The target is a hydroxylase from Actinomycetes.

Target sequence: MDQDPAGAPGYDAAVVDLLGVLAYGELTAFIRMAGDCDLAPTLALKTRMGHLATVDFQHYEQLLEHMRERGIDPDAAMAPFVAPFSAFHERTRPRGWLEGLVKAYVGDGIAKDFYKEMSALVDEETRAVMSAALEDAGQADFVVEIVRDTIRSDAAAAGRLALWGRRLLGEALSQAQVVAVERDAMSALLVGGGLDLGEVGRMFSRLTENHQRRMTRMGLDA

Starting minibinder: HKTLAEQADELMSGDFSIENKESVVILIRGKAKRLAKSGKDPELYESVRQALAVAEQMLAEEKAQ

Predicted starting complex, target first:
Amino acid sequence: MDQDPAGAPGYDAAVVDLLGVLAYGELTAFIRMAGDCDLAPTLALKTRMGHLATVDFQHYEQLLEHMRERGIDPDAAMAPFVAPFSAFHERTRPRGWLEGLVKAYVGDGIAKDFYKEMSALVDEETRAVMSAALEDAGQADFVVEIVRDTIRSDAAAAGRLALWGRRLLGEALSQAQVVAVERDAMSALLVGGGLDLGEVGRMFSRLTENHQRRMTRMGLDA
Amino acid sequence: HKTLAEQADELMSGDFSIENKESVVILIRGKAKRLAKSGKDPELYESVRQALAVAEQMLAEEKAQ
Repeated sequence: MDQDPAGAPGYDAAVVDLLGVLAYGELTAFIRMAGDCDLAPTLALKTRMGHLATVDFQHYEQLLEHMRERGIDPDAAMAPFVAPFSAFHERTRPRGWLEGLVKAYVGDGIAKDFYKEMSALVDEETRAVMSAALEDAGQADFVVEIVRDTIRSDAAAAGRLALWGRRLLGEALSQAQVVAVERDAMSALLVGGGLDLGEVGRMFSRLTENHQRRMTRMGLDA
Repeated sequence: HKTLAEQADELMSGDFSIENKESVVILIRGKAKRLAKSGKDPELYESVRQALAVAEQMLAEEKAQ
């Protein structure tokens, strides 16, 4: 049965929260990728990572433009997510360049999967804006290439990165839960709202399955 | 339509990993805590509280196996 989320109580607040968390996620992704770019071992890799960071910033700018067109203050929409994102990044400090790349691919991947699931619960216009910002413009292929090249000759790195990926899954799912619980409008979409609890369970199963796919693409055990 | 307690029973009876069931229980618990703190919607709070009780009981039983 098709649902009309635009008529549900608290819907507008949920849209503001979703646009805000996605925009802050893109800004943070830019900042982290640019910082990791500084650690890259060659000028060619710095150039490729610089491009990837600018894609995240372009998505950020597109989301801000959309929010302003709708009369949403972007700073206010993003503000609730500053502290929980900071806490997540503190718990997930990479030990070096390669762990930073895996965190970008795995952590951003889980977050983007969650936002894509949530986008199915909003109107078509909002969903289209979110979908454009969620597009991967080469980050996945880049990280997979680097990781596979590294572990071909370094089995210890493969084991270490697999454990890192498992930690990132746990921390990223915990972060998604914190965001969903602490925002009444987002919580309403997941508990007593547009999805029944079994559908929420299937949503988390899809996040885990996609994570396993990412790990397999890198040649890592999930 | 199913009550939230019926939905919780179906979730916990379903073929999901313990980790995914725990994820949903965390969301239900968080919702209950915020509704209790606000006091603004006692009917919804009671519905969520009943769902949480069902889900927590069934999760504990599964973990004990």

None of these binders was made or tested, so all structures and binding effects are predictions.

## Mutant 1: I28M

The binder's I28, in helix 2, rested against target L197. Swapping it for methionine left predicted binding about the same. M28 kept that contact, and binder K31 gained a hydrogen bond to target S187. Either hydrophobic side chain seemed adequate here, and the starting design remained the parent sequence.

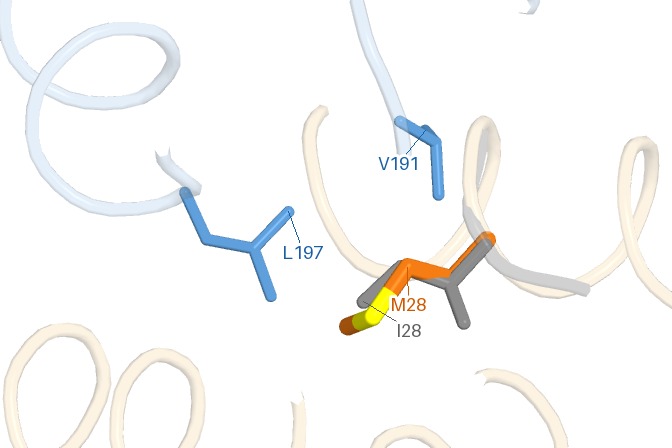
I28M near target V191 and L197, with the old side chain in gray, the new one in orange and target residues in blue. Only one of the repeated predictions is pictured each time, with dashes for its possible hydrogen bonds; the text follows the consensus of the predictions, so the two can differ.

## Mutant 2: Q7N

In helix 1, binder Q7 lay against target D196 and L197 and hydrogen-bonded to the L197 backbone. The asparagine mutant ranked far lower and could not be placed reliably on the target. Asparagine keeps the amide but is a methylene shorter, so it may have been unable to reach that backbone.

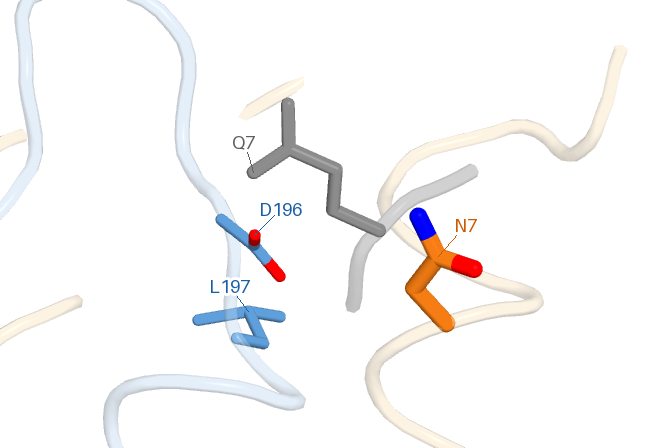
Q7N beside target D196 and L197.

## Mutant 3: L4V and I26M

These swaps changed binder L4 in helix 1, which touched target G192, and I26 in helix 2, which touched target Q177. The calculation strongly disfavored the pair.

V4 met target L195, and M26 reached across Q177, V181 and E182. The binder shifted, giving its K31 new backbone hydrogen bonds but breaking the bond from its N20 to target S205 and trimming contacts at its Q7 and F16. The rearrangement may have cost more than it gained, though neither swap can be blamed alone.

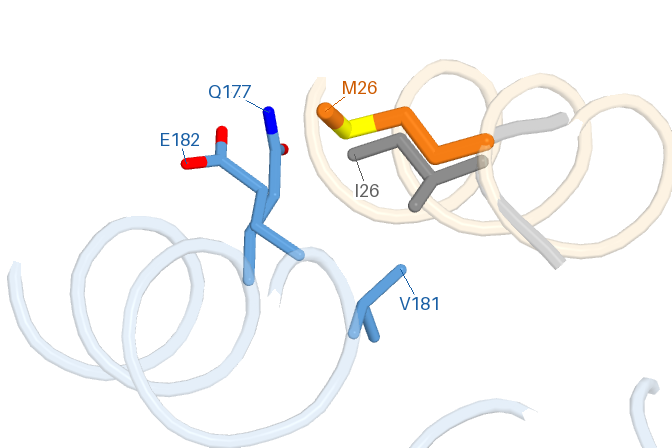
I26M with target Q177, V181 and E182, the old binder overlaid on the new pose.

## Mutant 4: A8Y

Binder A8, in helix 1, only grazed target L197. With tyrosine there, predicted binding was much weaker, and no dependable bound arrangement emerged. A large ring probably did not fit the space that a methyl group had occupied.

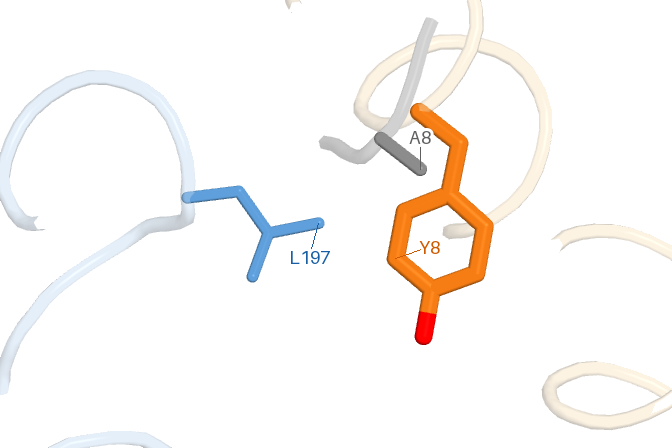
A8Y next to target L197.

## Mutant 5: L27K

L27 sat in the middle of binder helix 2, against target Q177, L190 and F204. The lysine mutant was predicted to bind far more weakly, with no clear docking position. The likely problem was burying a charge among the target's leucine and phenylalanine side chains, which cannot replace the water a lysine gives up.

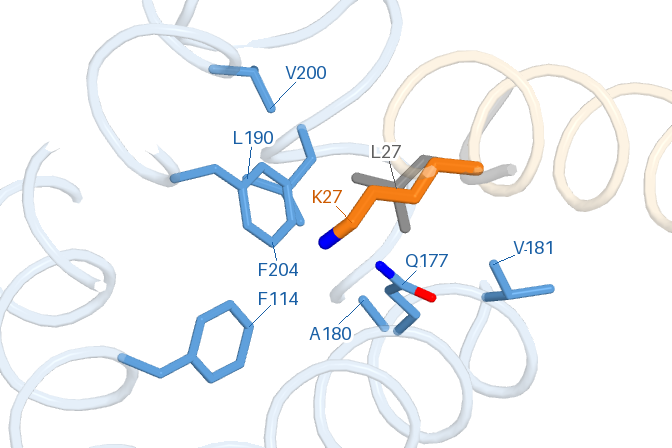
L27K overlaid on the earlier pose, with target residues including Q177, L190 and F204.

## Mutant 6: V24Y and G30M

Both swaps fell in binder helix 2, where V24 contacted target L197, V200 and F204, and G30 just brushed V181. This mutant ranked far below the parent sequence, and its placement was uncertain. Crowding by the rigid tyrosine ring is plausible, but so is crowding by methionine where there had been no side chain.

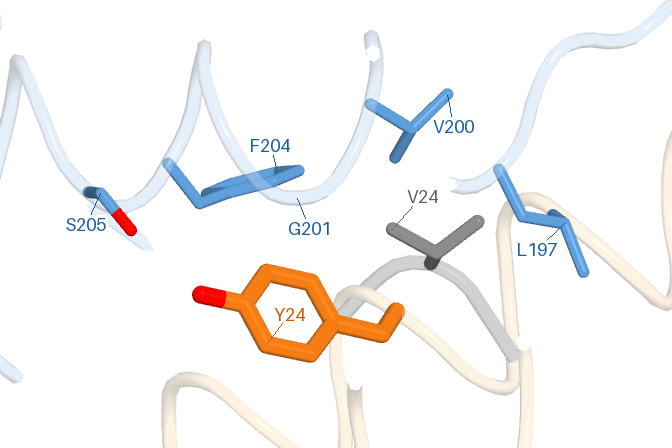
V24Y among target L197, V200, G201, F204 and S205.

## Mutant 7: N20A and I26S

In binder helix 2, N20 touched target F204 and hydrogen-bonded to S205, while I26 leaned on Q177. The double swap was predicted to bind more tightly and became the parent sequence.

A20 kept the F204 contact without the S205 bond, and S26 added a hydrogen bond to Q177. Binder K31 also bonded to target S187, while binder V24 lost touch with F204. Alanine's preference for helices and serine's polar match with glutamine could each have helped, but their effects were not separated.

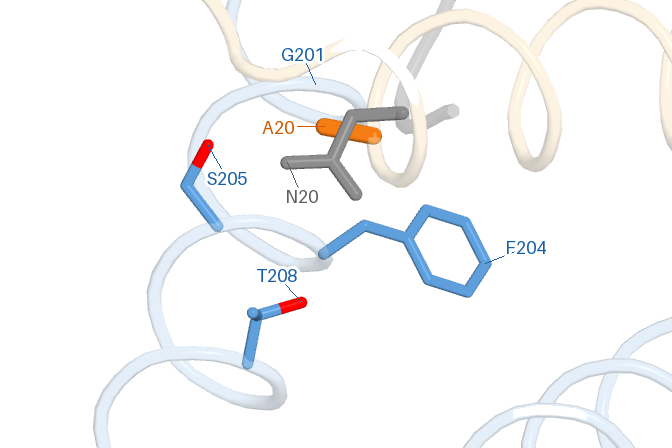
N20A near target G201, F204, S205 and T208.

## Mutant 8: A20G and L27K

Here binder A20 lost the methyl group that touched target F204, and lysine replaced L27, which had faced target Q177, L190 and F204 in the starting design. Predicted binding fell sharply, and the complex had no well-defined geometry. L27K had done similar damage alone, so it could account for the result, although glycine may also have loosened helix 2.

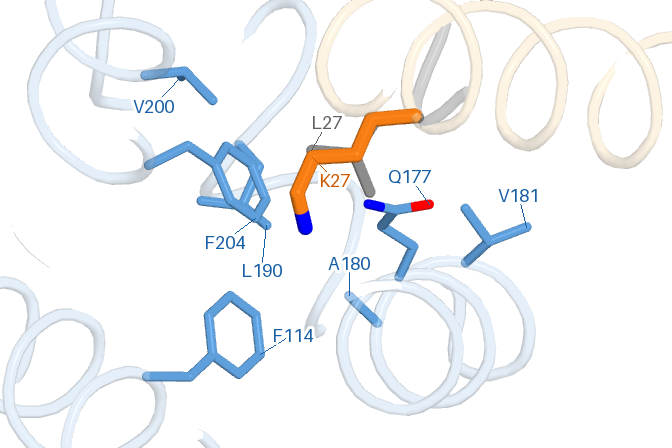
L27K from the double mutant, overlaid on the earlier pose near target Q177, L190, V200 and F204.

## Mutant 9: Q7I and L11G

In binder helix 1, Q7 touched target D196 and hydrogen-bonded to the L197 backbone, while L11 skimmed L197, G198 and G201. The combination was heavily disfavored by the calculation, which found no trustworthy binding mode. Isoleucine cannot make glutamine's side-chain hydrogen bond, and glycine tends to destabilize helices, so either swap could have been responsible.

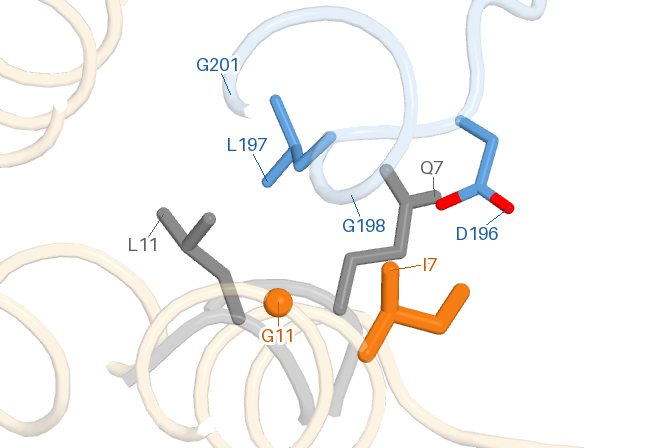
Q7I and L11G with target D196, L197, G198 and G201.

## Mutant 10: V24M

Binder V24 now contacted target L197 and V200. Methionine at this position ranked higher, and the swap was carried forward.

M24 lay against target F204 instead, and the pose shifted. The binder's loop residue F16 gained contacts with F204 and S205, its L4 moved from target G192 and L197 to L195, and its Q7 left D196. A flexible, unbranched chain may have reached F204 without the bulk of the earlier tyrosine, though that was never tried alone.

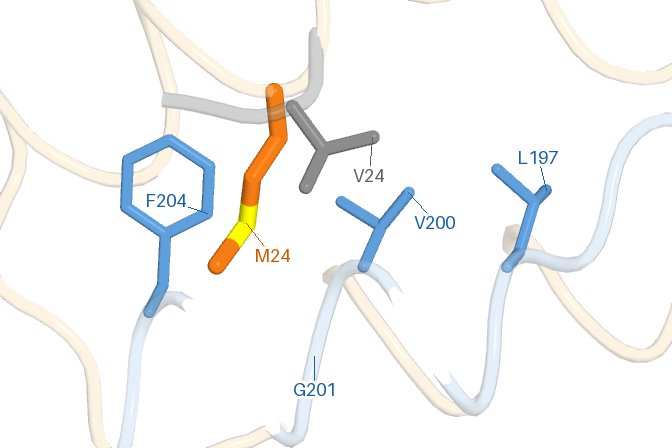
V24M beside target L197, V200, G201 and F204.

## Mutant 11: K31E

From helix 2, binder K31 hydrogen-bonded to the backbone of target loop residues V191 and G193 and touched V191 and L195. Reversing its charge made predicted binding much weaker.

E31 retained only a contact with V191. Binder R34 also lost its hold on target S187, and binder F16 left S205. Backbone carbonyl oxygens suit a hydrogen bond donor such as lysine, whereas a carboxylate was probably repelled by them.

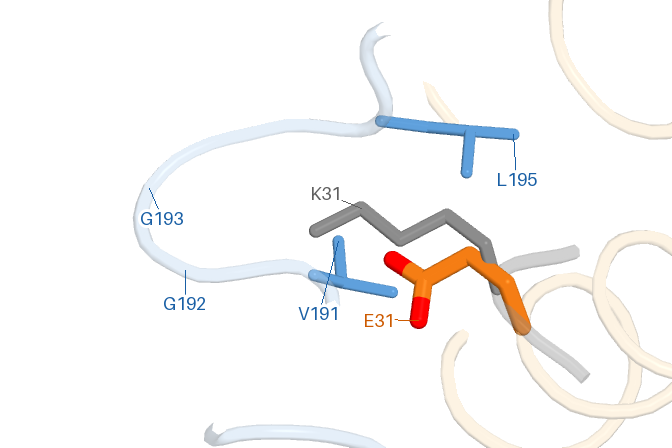
K31E at target V191, G192, G193 and L195.

## Mutant 12: A51F

A51, in binder helix 3, made only glancing contact with target L197. The phenylalanine mutant ranked far lower. F51 did settle against L197, and binder M24 gained target V200, but binder Q7 lost its hydrogen bond to the L197 backbone. The ring may have displaced a polar interaction worth more than the added packing.

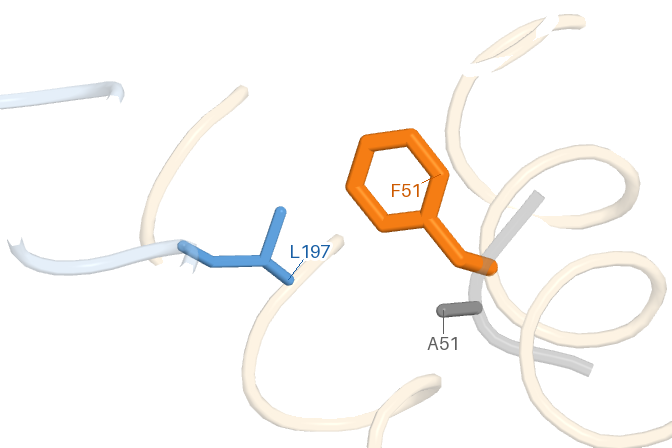
A51F next to target L197.

## Mutant 13: S23F

In the parent sequence, S23 of binder helix 2 touched only target F204. The calculation favored phenylalanine here, and this mutant became the new parent.

F23 kept F204 and reached target F114, A176, Q177 and A180, while binder R34 gained a salt bridge to target D184. The ring appeared to fill a largely hydrophobic recess between target helices that serine was too small to occupy.

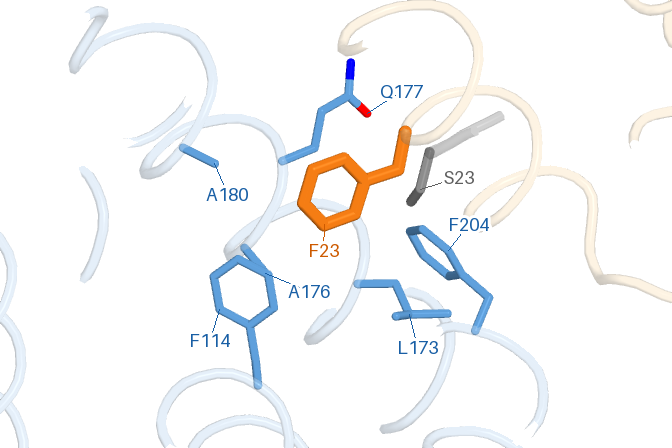
S23F among target F114, L173, A176, Q177, A180 and F204.

## Mutant 14: A20F

One helical turn away, binder A20 rested on target F204. A phenylalanine at this site was predicted to bind much more weakly.

F20 contacted target L169, L173, F204 and L207, but binder F16 lost G201 and S205, and binder I28 lost L195. The ring probably made its own contacts at the expense of the fit elsewhere.

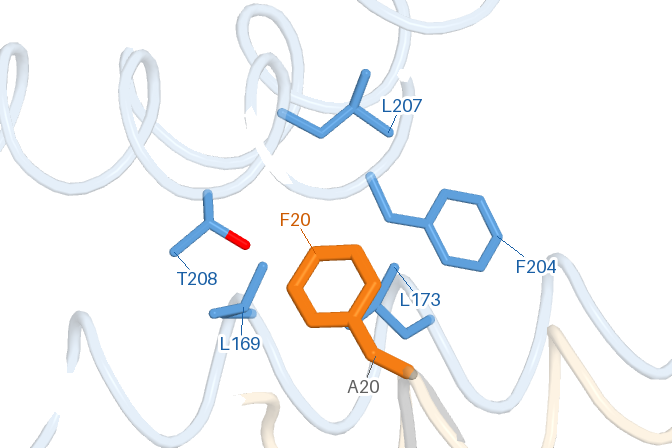
A20F with target L169, L173, F204, L207 and T208.

## Mutant 15: A20V and R34Q

Binder A20 touched target F204, and R34, farther along helix 2, formed a salt bridge with D184, hydrogen-bonded to S187 and touched A188. Together the swaps ranked lower than the parent sequence.

V20 contacted G201 and F204, and Q34 hydrogen-bonded to D184 and S187 without the charge pairing. The pose shifted, drawing binder F16 off target F204 and S205. The missing salt bridge, the bulkier branched valine or both could explain the decline.

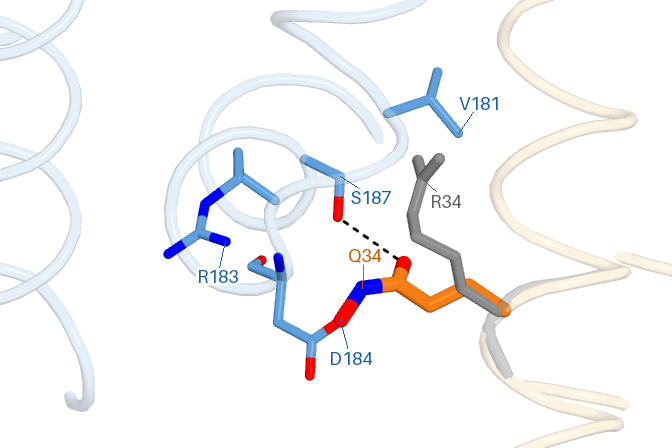
R34Q near target V181, R183, D184 and S187, the old binder overlaid on the new pose.

## Mutant 16: K31N and L44F

Binder K31 bonded to the backbone of target V191 and G193, while L44 in helix 3 lay at the edge of contact with G193 and G194. Predicted binding was essentially unchanged, and neither swap was kept.

N31 touched target L195 without those hydrogen bonds, and F44 touched G194. Binder L4, L11 and I28 lost some packing. Unless F44 compensated, lysine's bonds were dispensable, which suggests that the negative charge was the main problem in K31E.

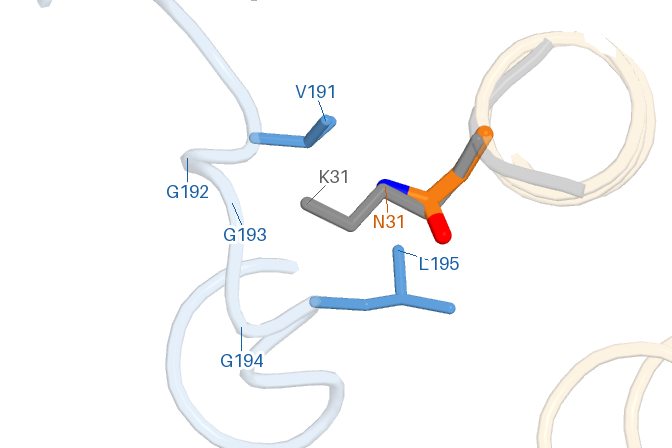
K31N beside target V191, G192, G193, G194 and L195.

## Mutant 17: F16W

The binder's loop residue F16 covered target G201, F204 and S205. Tryptophan ranked about level with it, so the parent sequence stayed.

W16 covered the same residues, suggesting that either aromatic ring could serve. Elsewhere, binder Q7 and K31 lost backbone hydrogen bonds, and binder R34 traded its salt bridge for a bond to the target V191 backbone. The contacts do not explain why those losses cost so little.

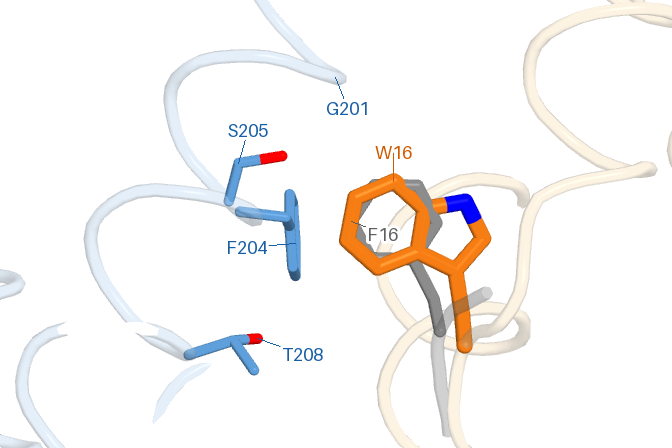
F16W over target G201, F204, S205 and T208.

## Mutant 18: L11F and R34M

Binder L11 touched target L197, and binder R34 engaged D184, S187 and A188. This pair of swaps was disfavored by the calculation.

F11 reached target G201 and F204, while binder F16 lost G201 and binder M24 lost F204. M34 lay against target A188, V191 and G192 with no salt bridge or hydrogen bond. Losing arginine's polar interactions may have hurt, but so may competition between F11 and its neighbors.

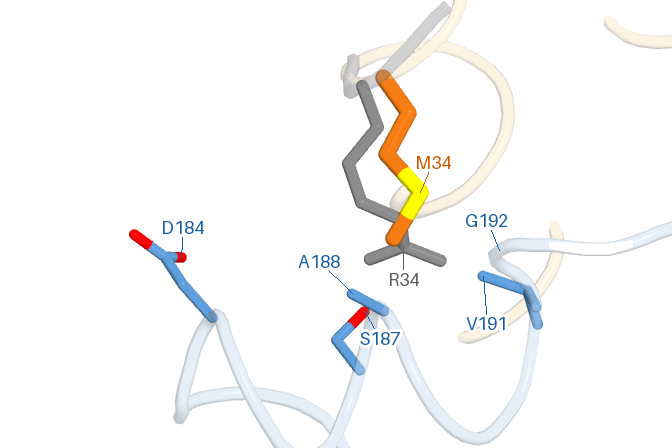
R34M with target D184, S187, A188, V191 and G192.

## The best design and what the target wants

The best design was mutant 13, which carried N20A, S23F, V24M and I26S. It ranked far higher than the starting design, and its interface was modelled with confidence.

Final sequence: HKTLAEQADELMSGDFSIEAKEFMVSLIRGKAKRLAKSGKDPELYESVRQALAVAEQMLAEEKAQ

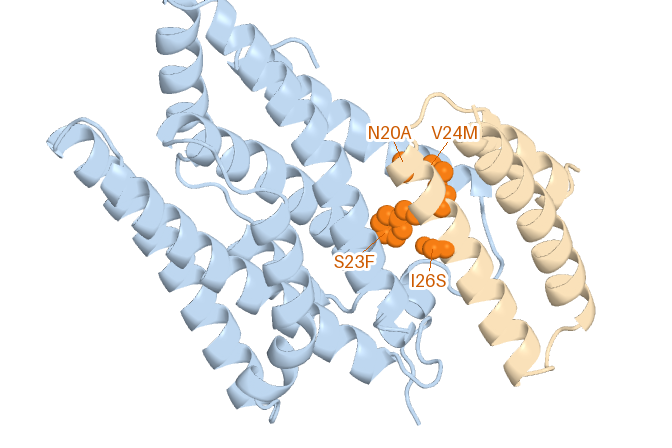
The final complex, with the target in pale blue, the binder in pale orange and the side chains changed from the start as orange spheres.

The predictions favored a hydrophobic binder face centered on target F204. That meant an aromatic ring at binder position 16, a small alanine at 20, a phenylalanine at 23 reaching toward target F114, and a flexible methionine at 24. Binder L27 extended this face to target L190 and V191, while binder L4, L11, I28 and V48 covered target L195 and L197, with methionine also tolerated at 28.

Around that face, the favored design had glutamine at 7 reaching the target L197 backbone, lysine at 31 beside the target loop, and arginine at 34 paired with target D184. Serine at 26 sat against target Q177. The evidence for S26 and R34 came only from double swaps, and a neutral residue may do at 31.

The calculations argued against shortening Q7, placing lysine at 27 or glutamate at 31, and putting large rings at 8, 20 or 51. Extra bulk was favored at 23 and 24, where there seemed to be room for it, and tended to be disfavored where it cost neighboring residues their own contacts.